# Mapping a nanobody interface on a TIGR00725 family protein

## The helical surface under the binder

The target is a TIGR00725 family protein from an Actinomycetes bacterium; the sequence used may be only one domain of it.

Target sequence: MNTPPYVAVIGASNATEWELASAERVGQLLAEAGYVLVCGGLGGVMDAAARGSAAGGGISIGILPDNERDSASRHLTVAIATGFGEARNVIVARSADAVIAVGGDAVTQLRRLLPQMS

The binder is a nanobody, a single antibody domain that reaches its target mainly through three loops, CDR1, CDR2 and CDR3.

Starting binder sequence: QVQLVESGGGLVQAGGSLRLSCTASGRTSSIISMAWFRQAPGKEREFLATVIFSTGTKYYMDSVKGRFTISRDKGKNTVYLQMDSLKPEDTAVYYCTAEALGGLGEEYWGQGTQVTVSS

The predicted pose of the binder on its target:
């Protein structure tokens, strides 16, 4: 009864183009590997990662800070409105088996997960 | 098992244009994105533009946005970099890269093509 690993992807809402491209690539790579993506469900890195996941046919879960799903990335498979604001980040973190922080070498961080993914 | 070959570099005067091409061969069906980087002498390699194959999304470095355009010919496994309004500071070796499936991503690089912009 093995479940797929959950991987959290975090990063800026006002990310650079390189960070957005990296997030999108990471999202697709996770999807193709059969891992579930977890994120804060908003824009920037979170939206790009969800877009990549959707393109790869993956499952993505957004844990949103608001009482409503209105701000959710439209690429998410599942959006959960919590109303917890920034405190919802605890749920993102605790749901994940590993975390990728997009801000530099996001693909390198993903490659460091190879022992866990094989 | 992906090979990348760049072409289209050369000498051009400031204000001019060049179009770079990069053709992928080998196991090209595994490619998820292609990108352009450049490296001027004594400087770090810098990202310029990328296209994500599955979504068609394009990303550009701010300093080239509006002047450079990445495009893809899906049927020929080729991406292009159209470079307009070239400046002497655009002088560099231009590299094509590809990210491909293979484990959790394999990165491939071309040998580079020289672009020289004279004033």
């Amino acid at each position: 009864m093995n479940t797929p690993p959950y991987v959290a992807v975090i990063g800026a809402s006002n990310a650079t183009e390189w960070e957005l491209a990296s997030a999108e690539r990471v999202g697709q790579l996770l999807a193709e590997a059969g891992y579930v993506l977890v994120c804060g469900g908003l824009g920037g890195v979170m939206d790009a990662a969800a877009r990549g996941s959707a393109a790869g046919g993956g499952i993505s879960i957004g844990i949103l800070p608001d009482n409503e799903r209105d701000s959710a990335s439209r690429h998410l498979t599942v959006a959960i409105a919590t109303g917890f604001g920034e405190a919802r980040n605890v749920i993102v973190a605790r749901s994940a088996d590993a975390v990728i922080a997009v801000g530099g070498d996001a693909v390198t961080q993903l490659r460091r997960l190879l022992p866990q993914m094989s | 098992q992906v090979q990348l070959v760049e072409s289209g570099g050369g000498l051009v005067q400031a204000g001019g244009s060049l179009r770079l091409s990069c053709t992928a061969s080998g196991r090209t069906s595994s490619i998820i994105s292609m990108a352009w980087f450049r490296q001027a002498p004594g400087k770090e390699r810098e990202f310029l533009a990328t296209v994500i194959f599955s979504t068609g999304t394009k990303y550009y470095m701010d300093s080239v946005k509006g002047r450079f355009t990445i495009s893809r010919d899906k049927g020929k496994n080729t991406v292009y970099l159209q470079m307009d309004s070239l400046k002497p500071e655009d002088t560099a070796v231009y590299y094509c890269t590809a990210e491909a499936l293979g484990g959790l991503g394999e990165e491939y690089w071309g040998q580079g093509t020289q672009v020289t912009v004279s004033s």

Residues are numbered sequentially along each chain. No measured affinities support anything below: structures and binding outcomes alike are computed predictions.

The surface covered by the binder is helical and mixes charge with grease. Target residues E17, E24 and E32 are acidic, R25, R51 and R111 are basic, and L20, L29, L110 and L114 offer hydrophobic patches. In the starting model, binder Y59 in CDR2 lay against target E17, L20 and A21 and hydrogen-bonded to E24 and R51. Binder T50, S54 and T55 added polar contacts to R25, Q28 and E24. CDR1 contributed I32 and S33, while CDR3 contributed L101, L104 and a salt bridge from E99 to R111. Framework residues F37 and F47 rested on W18, and K65 paired with E17.

## First probes of all three loops

The first variant carried one CDR1 mutation, I32V. It was expected to weaken binding, by a wide margin, so the starting design remained the running best. Binder I32 had rested on target Q28 and L29; with valine, the model gave no dependable placement. Both side chains are hydrophobic and differ little in size, so the contacts do not explain so large a loss.

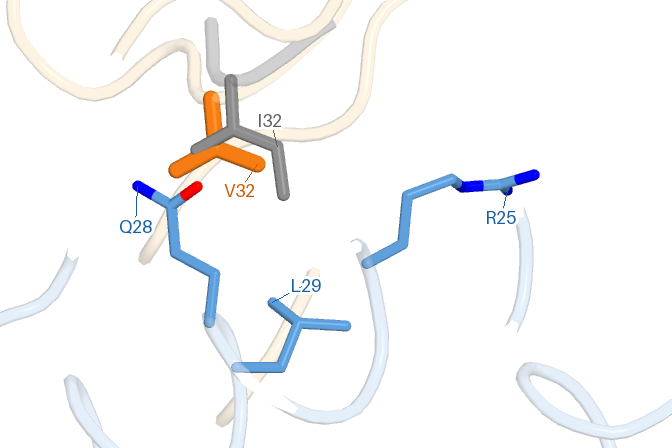
I32V in CDR1 near target R25, Q28 and L29, with the old side chain in gray, the new one in orange and the target's residues in blue. Throughout, dashed lines are the polar contacts of just the one model drawn; the text goes by what most predictions agree on, which may be fewer bonds.

The next variant combined T55E in CDR2 with L101N and L104R in CDR3. For the binder in complex with the target, this was predicted to be a strongly affinity-reducing change, and it was set aside. Binder T55 had hydrogen-bonded to target E24, L101 had touched E32, and L104 had covered L114. None of these contacts could be traced reliably afterward. Repulsion between the new glutamate and E24 may have contributed, but the three mutations were not separated.

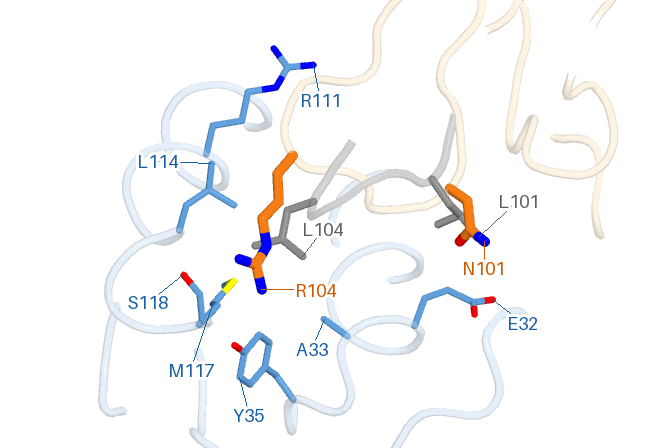
L104R and L101N laid onto the earlier design's pose, near target E32, R111 and L114.

Another variant paired I52R with T57Y, both in CDR2. Incorporating them was predicted to reduce affinity greatly, and the running best stood. Binder I52 had packed against target E24, while T57 had only grazed E24 and R51. The variant's binding pose was unreliable. Arginine could in principle attract E24, but target R25 is close by and may have repelled it; the larger tyrosine could equally be at fault.

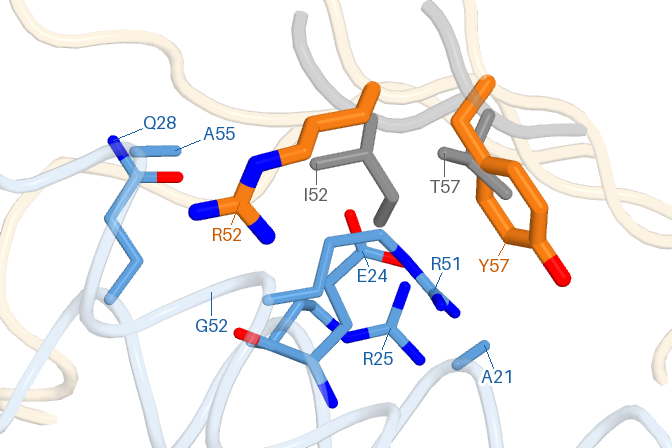
I52R and T57Y laid onto the earlier design's pose, near target E24, R25 and R51.

A further variant brought S33P, Y59N and L101P together, one mutation in each loop. Think of the trio as a predicted severe downgrade to binding; it was not kept. Binder S33 had touched target R25, L101 had touched E32, and Y59 had held its broad set of contacts with E17, L20, A21, E24 and R51. The model lost a credible arrangement of the partners. Asparagine is smaller than tyrosine and has no aromatic ring, which probably cost packing, though the prolines may also have done harm.

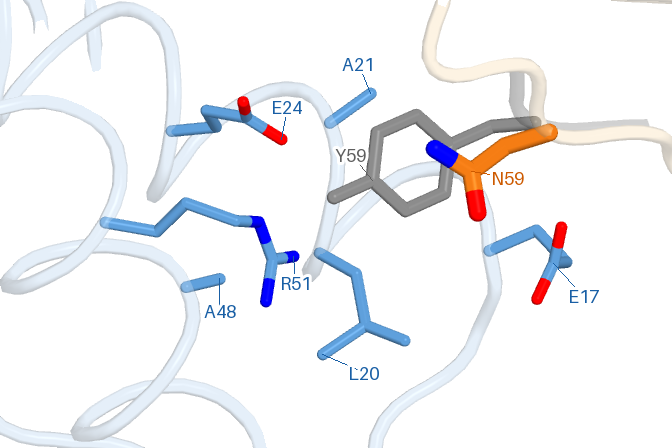
Y59N laid onto the earlier design's pose, near target E17, L20, A21, E24 and R51.

## CDR2 and its neighbors

F53L changed a CDR2 residue with no steady contact to the target. As for F53L, the binder was predicted to end up binding about as well as before, and the mutation was not carried forward. Leucine at 53 made no steady contact either, which fits the flat result. Nearby binder T57 gained a hydrogen bond to target E24, but without any clear predicted benefit.

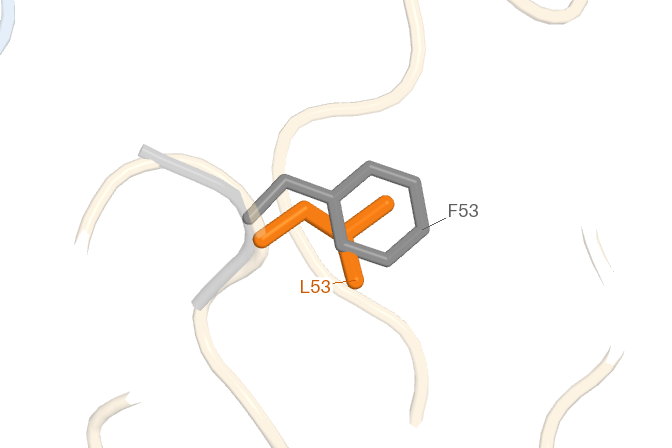
F53L in CDR2, with no target residue close enough to be drawn.

The following variant joined I32E in CDR1 to T55K in CDR2. It showed much reduced predicted binding to the target, leaving the running best in place. Binder I32 had rested on target Q28 and L29, and T55 had hydrogen-bonded to E24; neither replacement could be placed with confidence. A charged glutamate is a poor substitute for a hydrophobic side chain beside L29, which may be part of the reason. The share due to T55K is unknown.

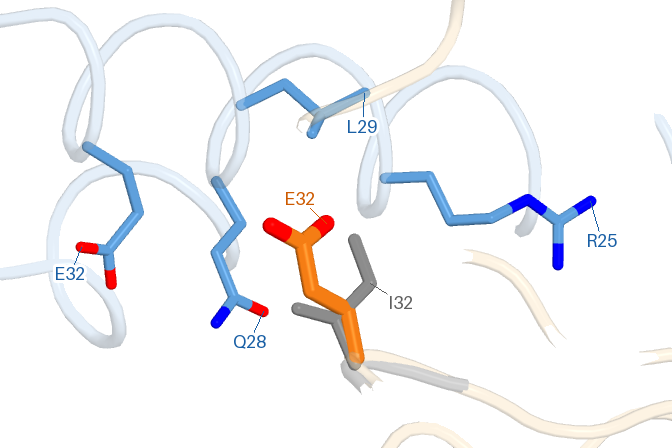
I32E laid onto the earlier design's pose, near target R25, Q28, L29 and E32.

T57S was a single, small mutation in CDR2. It was expected to improve binding, and it became part of the running best. Threonine 57 had made only marginal contact with target E24 and R51, whereas serine hydrogen-bonded to E24. Binder I52 also came to rest on R25. Serine keeps the hydroxyl group but is smaller, which may have allowed a better fit.

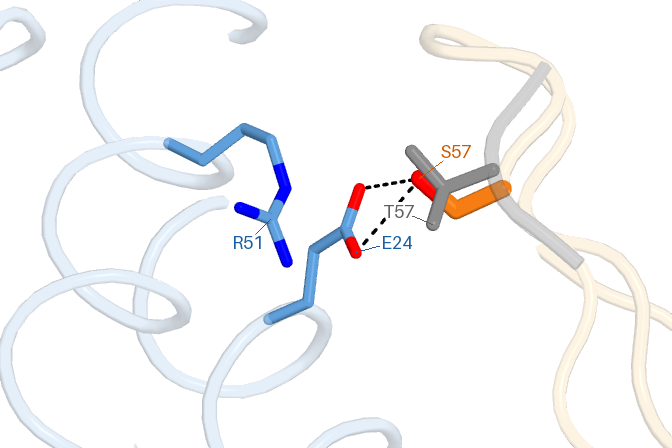
T57S in CDR2 near target E24 and R51.

With S57 in place, T55Y and Y59H were tried together. For the binder in complex with the target, the pair was predicted to be a strongly affinity-reducing change, and it was dropped. Binder T55 had both touched and hydrogen-bonded to target E24, and Y59 had spanned E17, L20, A21, E24 and R51. The new model offered no firm interface. Histidine is smaller and more polar than tyrosine, so weaker packing is a plausible cause, although T55Y clouds the comparison.

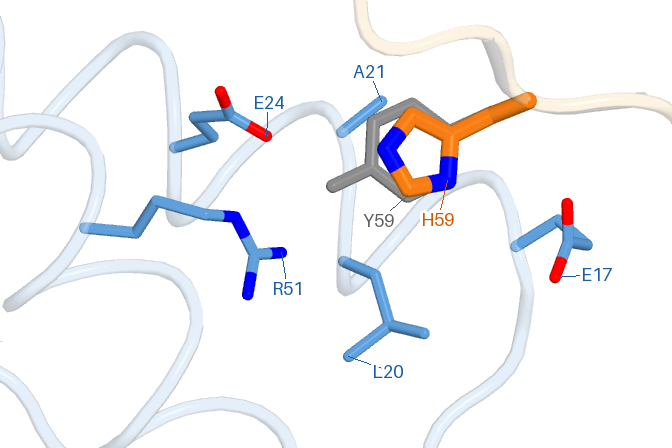
Y59H laid onto the earlier design's pose, near target E17, L20, A21, E24 and R51.

Y59Q then tested that position alone. Incorporating it was predicted to reduce affinity greatly, so Y59 stayed. Here the loss belongs to a single mutation: tyrosine's contacts with target E17, L20 and A21, and its hydrogen bonds to E24 and R51, gave way to an uncertain pose. Glutamine can form hydrogen bonds but has no aromatic ring, suggesting that polar character alone does not suffice here.

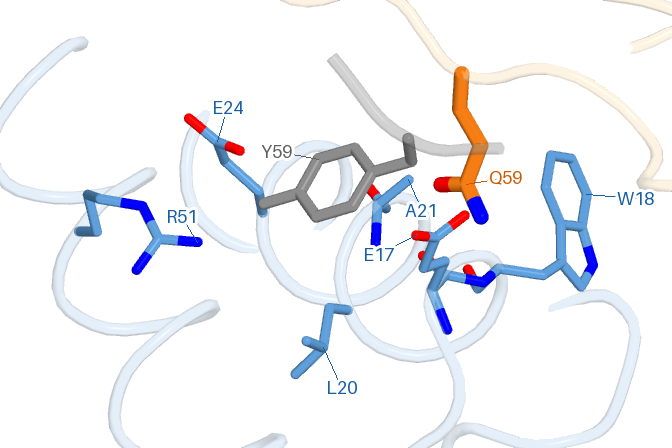
Y59Q in CDR2 near target E17, L20, A21, E24 and R51.

## R25 and the CDR3 edge

The next variant combined S33D in CDR1 with I52F in CDR2. Think of the pair as a large predicted upgrade to binding; both mutations joined the running best. Binder S33 had only packed against target R25, while D33 also formed a salt bridge with it. F52 kept the contacts with E24 and R25 and added A21. The hydrogen bond from binder S54 to Q28 disappeared. Opposite charges at 33 and a larger hydrophobic surface at 52 both plausibly helped, but their shares cannot be divided.

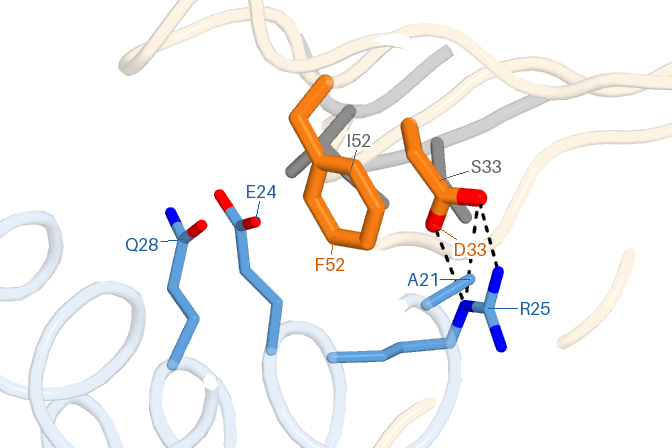
I52F and S33D near target A21, E24, R25 and Q28.

L104E replaced a hydrophobic CDR3 residue with an acidic one. As for this mutation, the binder was predicted to end up binding about as well as before, and L104 was retained. Both side chains packed against target L114. That preserved contact may explain why the change in charge made little difference.

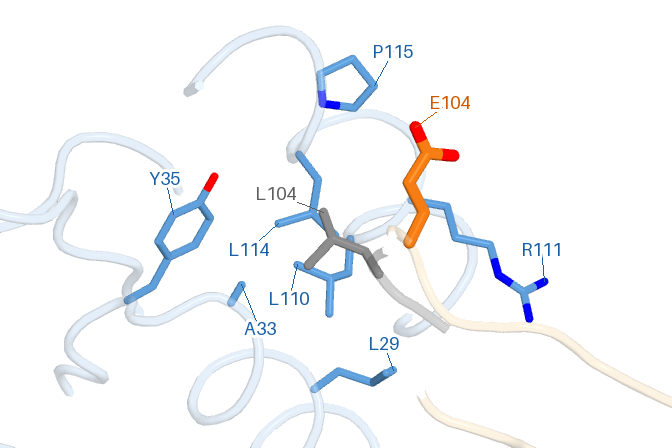
L104E in CDR3 near target L110, R111 and L114.

Another variant combined I32V in CDR1 with L101G and G105V in CDR3. It showed improved predicted binding to the target, and all three mutations were carried forward. Binder V32 packed against target R25 and Q28, even though I32V alone had fared badly in the starting design, so its effect appears to depend on context. G101 kept only slight contact with L29 and E32. V105 retained its backbone hydrogen bond to R111 and packed against L29, L110, R111 and L114. Binder E99 also reached L29, and the backbone of G102 hydrogen-bonded to E32, while L104 lost its contact with L114. The new hydrophobic side chain at 105 is a likely contributor, but it was not tested alone.

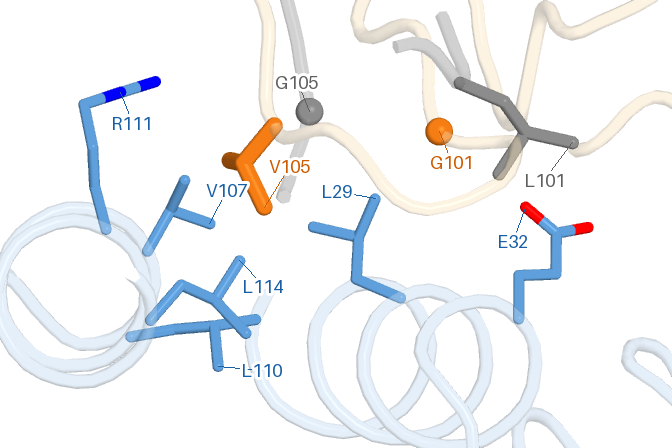
G105V and L101G in CDR3 near target L29, E32, L110, R111 and L114.

## CDR2 and CDR3 in the updated interface

S54V, Y59K and E99Y were introduced together. The trio was expected to weaken binding greatly, and the running best was unchanged. Binder S54 had made only slight contact with target Q28 and A55, but Y59 still held its wide CDR2 contact, and E99 packed on R25 and L29 while pairing with R111. No trustworthy pose remained. E99Y removes the negative charge facing R111, a plausible cost, though Y59K may matter as much.

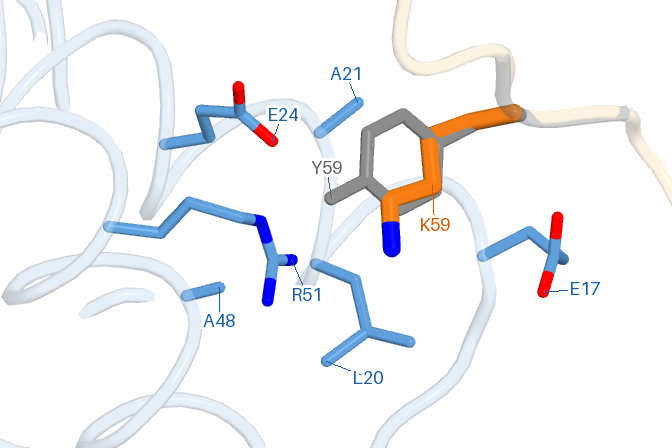
Y59K laid onto the earlier design's pose, near target E17, L20, A21, E24 and R51.

S54E, T55N and A100S formed the next combination. For the binder in complex with the target, it was predicted to be a strongly affinity-reducing change, and none of it was kept. Binder S54 and A100 had been peripheral, near target Q28 and A55 and near L29 respectively; T55 had hydrogen-bonded to E24. The modelled interface became unreliable. Asparagine can also form hydrogen bonds, so the earlier contacts do not settle which mutation was harmful.

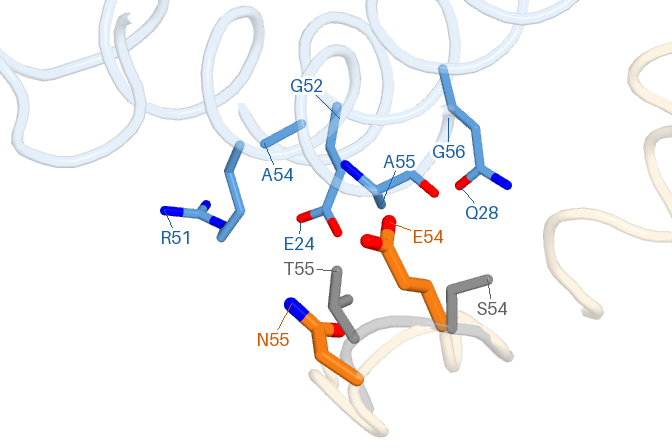
T55N and S54E laid onto the earlier design's pose, near target E24, Q28, R51 and A55.

A100N and G102D altered CDR3 together. Incorporating them was predicted to reduce affinity greatly, and both were rejected. Binder A100 had approached target L29 only loosely, while the backbone of G102 had hydrogen-bonded to E32. Neither contact was recovered with confidence. Glycine has no side chain, so added bulk at 102 may have disturbed this close approach, but A100N was changed at the same time.

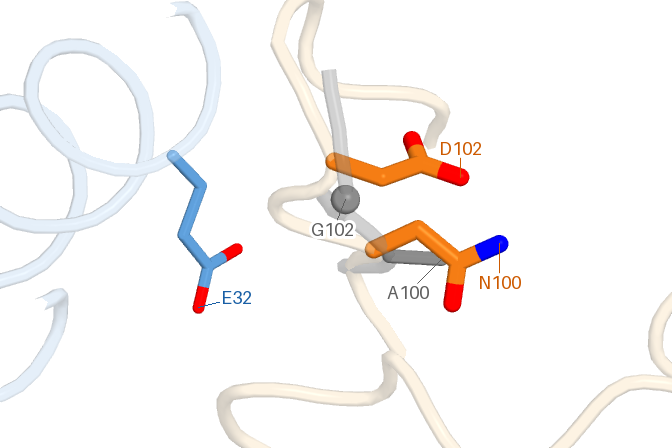
G102D and A100N laid onto the earlier design's pose, near target E32.

F52I was combined with G102R. Think of this pair as a predicted severe downgrade to binding; F52 and G102 remained. Binder F52 had covered target A21, E24 and R25, and G102 had made its backbone hydrogen bond to E32. The variant had no well-defined pose. Isoleucine offers less surface than phenylalanine, which may have cost packing, but the bulky arginine at 102 is an equally open explanation.

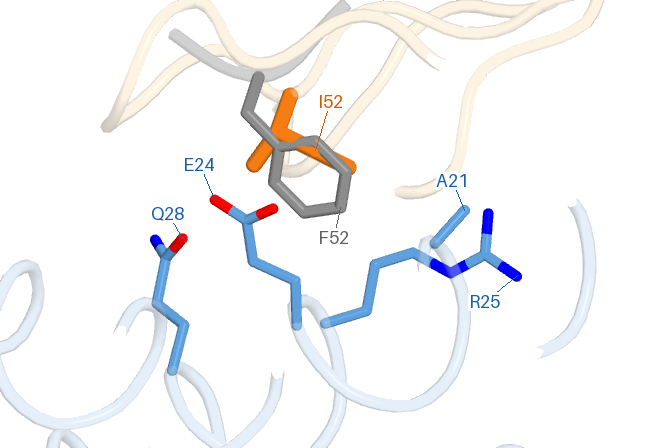
F52I in CDR2 near target A21, E24, R25 and Q28.

F52W was tried with G103Y. As for this pair, the binder was predicted to end up binding much worse, and neither mutation was adopted. Binder F52 had packed on target A21, E24 and R25, while G103 had sat lightly near E32 and A33. Their replacements could not be positioned reliably. Both new side chains are larger, so crowding is possible, but the pairing does not show where.

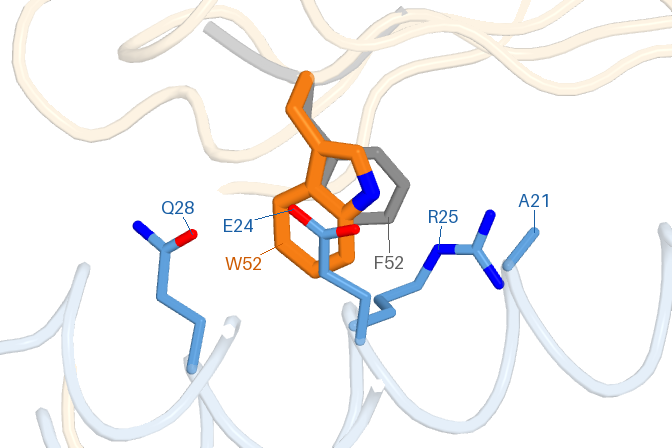
F52W laid onto the earlier design's pose, near target A21, E24, R25 and Q28.

## What this surface wants from a binder

The overall best design was the one carrying T57S, S33D, I52F, I32V, L101G and G105V, with predicted binding far better than the start.

Final binder sequence: QVQLVESGGGLVQAGGSLRLSCTASGRTSSIVDMAWFRQAPGKEREFLATVFFSTGSKYYMDSVKGRFTISRDKGKNTVYLQMDSLKPEDTAVYYCTAEAGGGLVEEYWGQGTQVTVSS

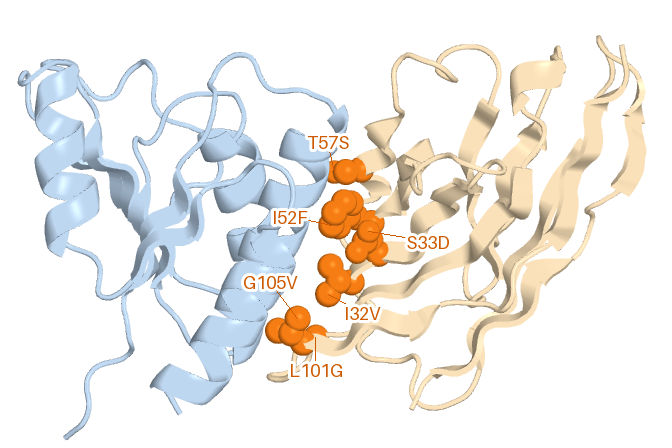
The whole final complex, with the target in pale blue, the binder in pale orange and the side chains that differ from the start as orange spheres.

The predictions favor keeping tyrosine at binder position 59, where it spans target E17, L20, A21, E24 and R51. Glutamine failed there alone, and asparagine, histidine and lysine failed in combinations. Nearby, they favor a small hydroxyl side chain at 57 to meet E24, with serine preferred over threonine. Threonine at 55 also looks worth keeping, although every replacement there was tested alongside other mutations.

Around target R25, the favored pattern is an acidic residue at 33 and phenylalanine at 52, a pair that improved the prediction together. In CDR3, the predictions favor E99 opposite R111, glycine at 102 beside E32, and valine at 105 against L29, L110 and L114; the evidence for each comes from combinations. Position 104 tolerated glutamate as well as leucine, and position 53 tolerated leucine, so neither looks like a main source of affinity. Valine at 32 should be judged in context: it failed alone in the starting design but belonged to a later improvement.

The changes to avoid first are loss of the tyrosine at 59 and, more tentatively, added bulk at 102 or an acidic side chain at 55 facing E24.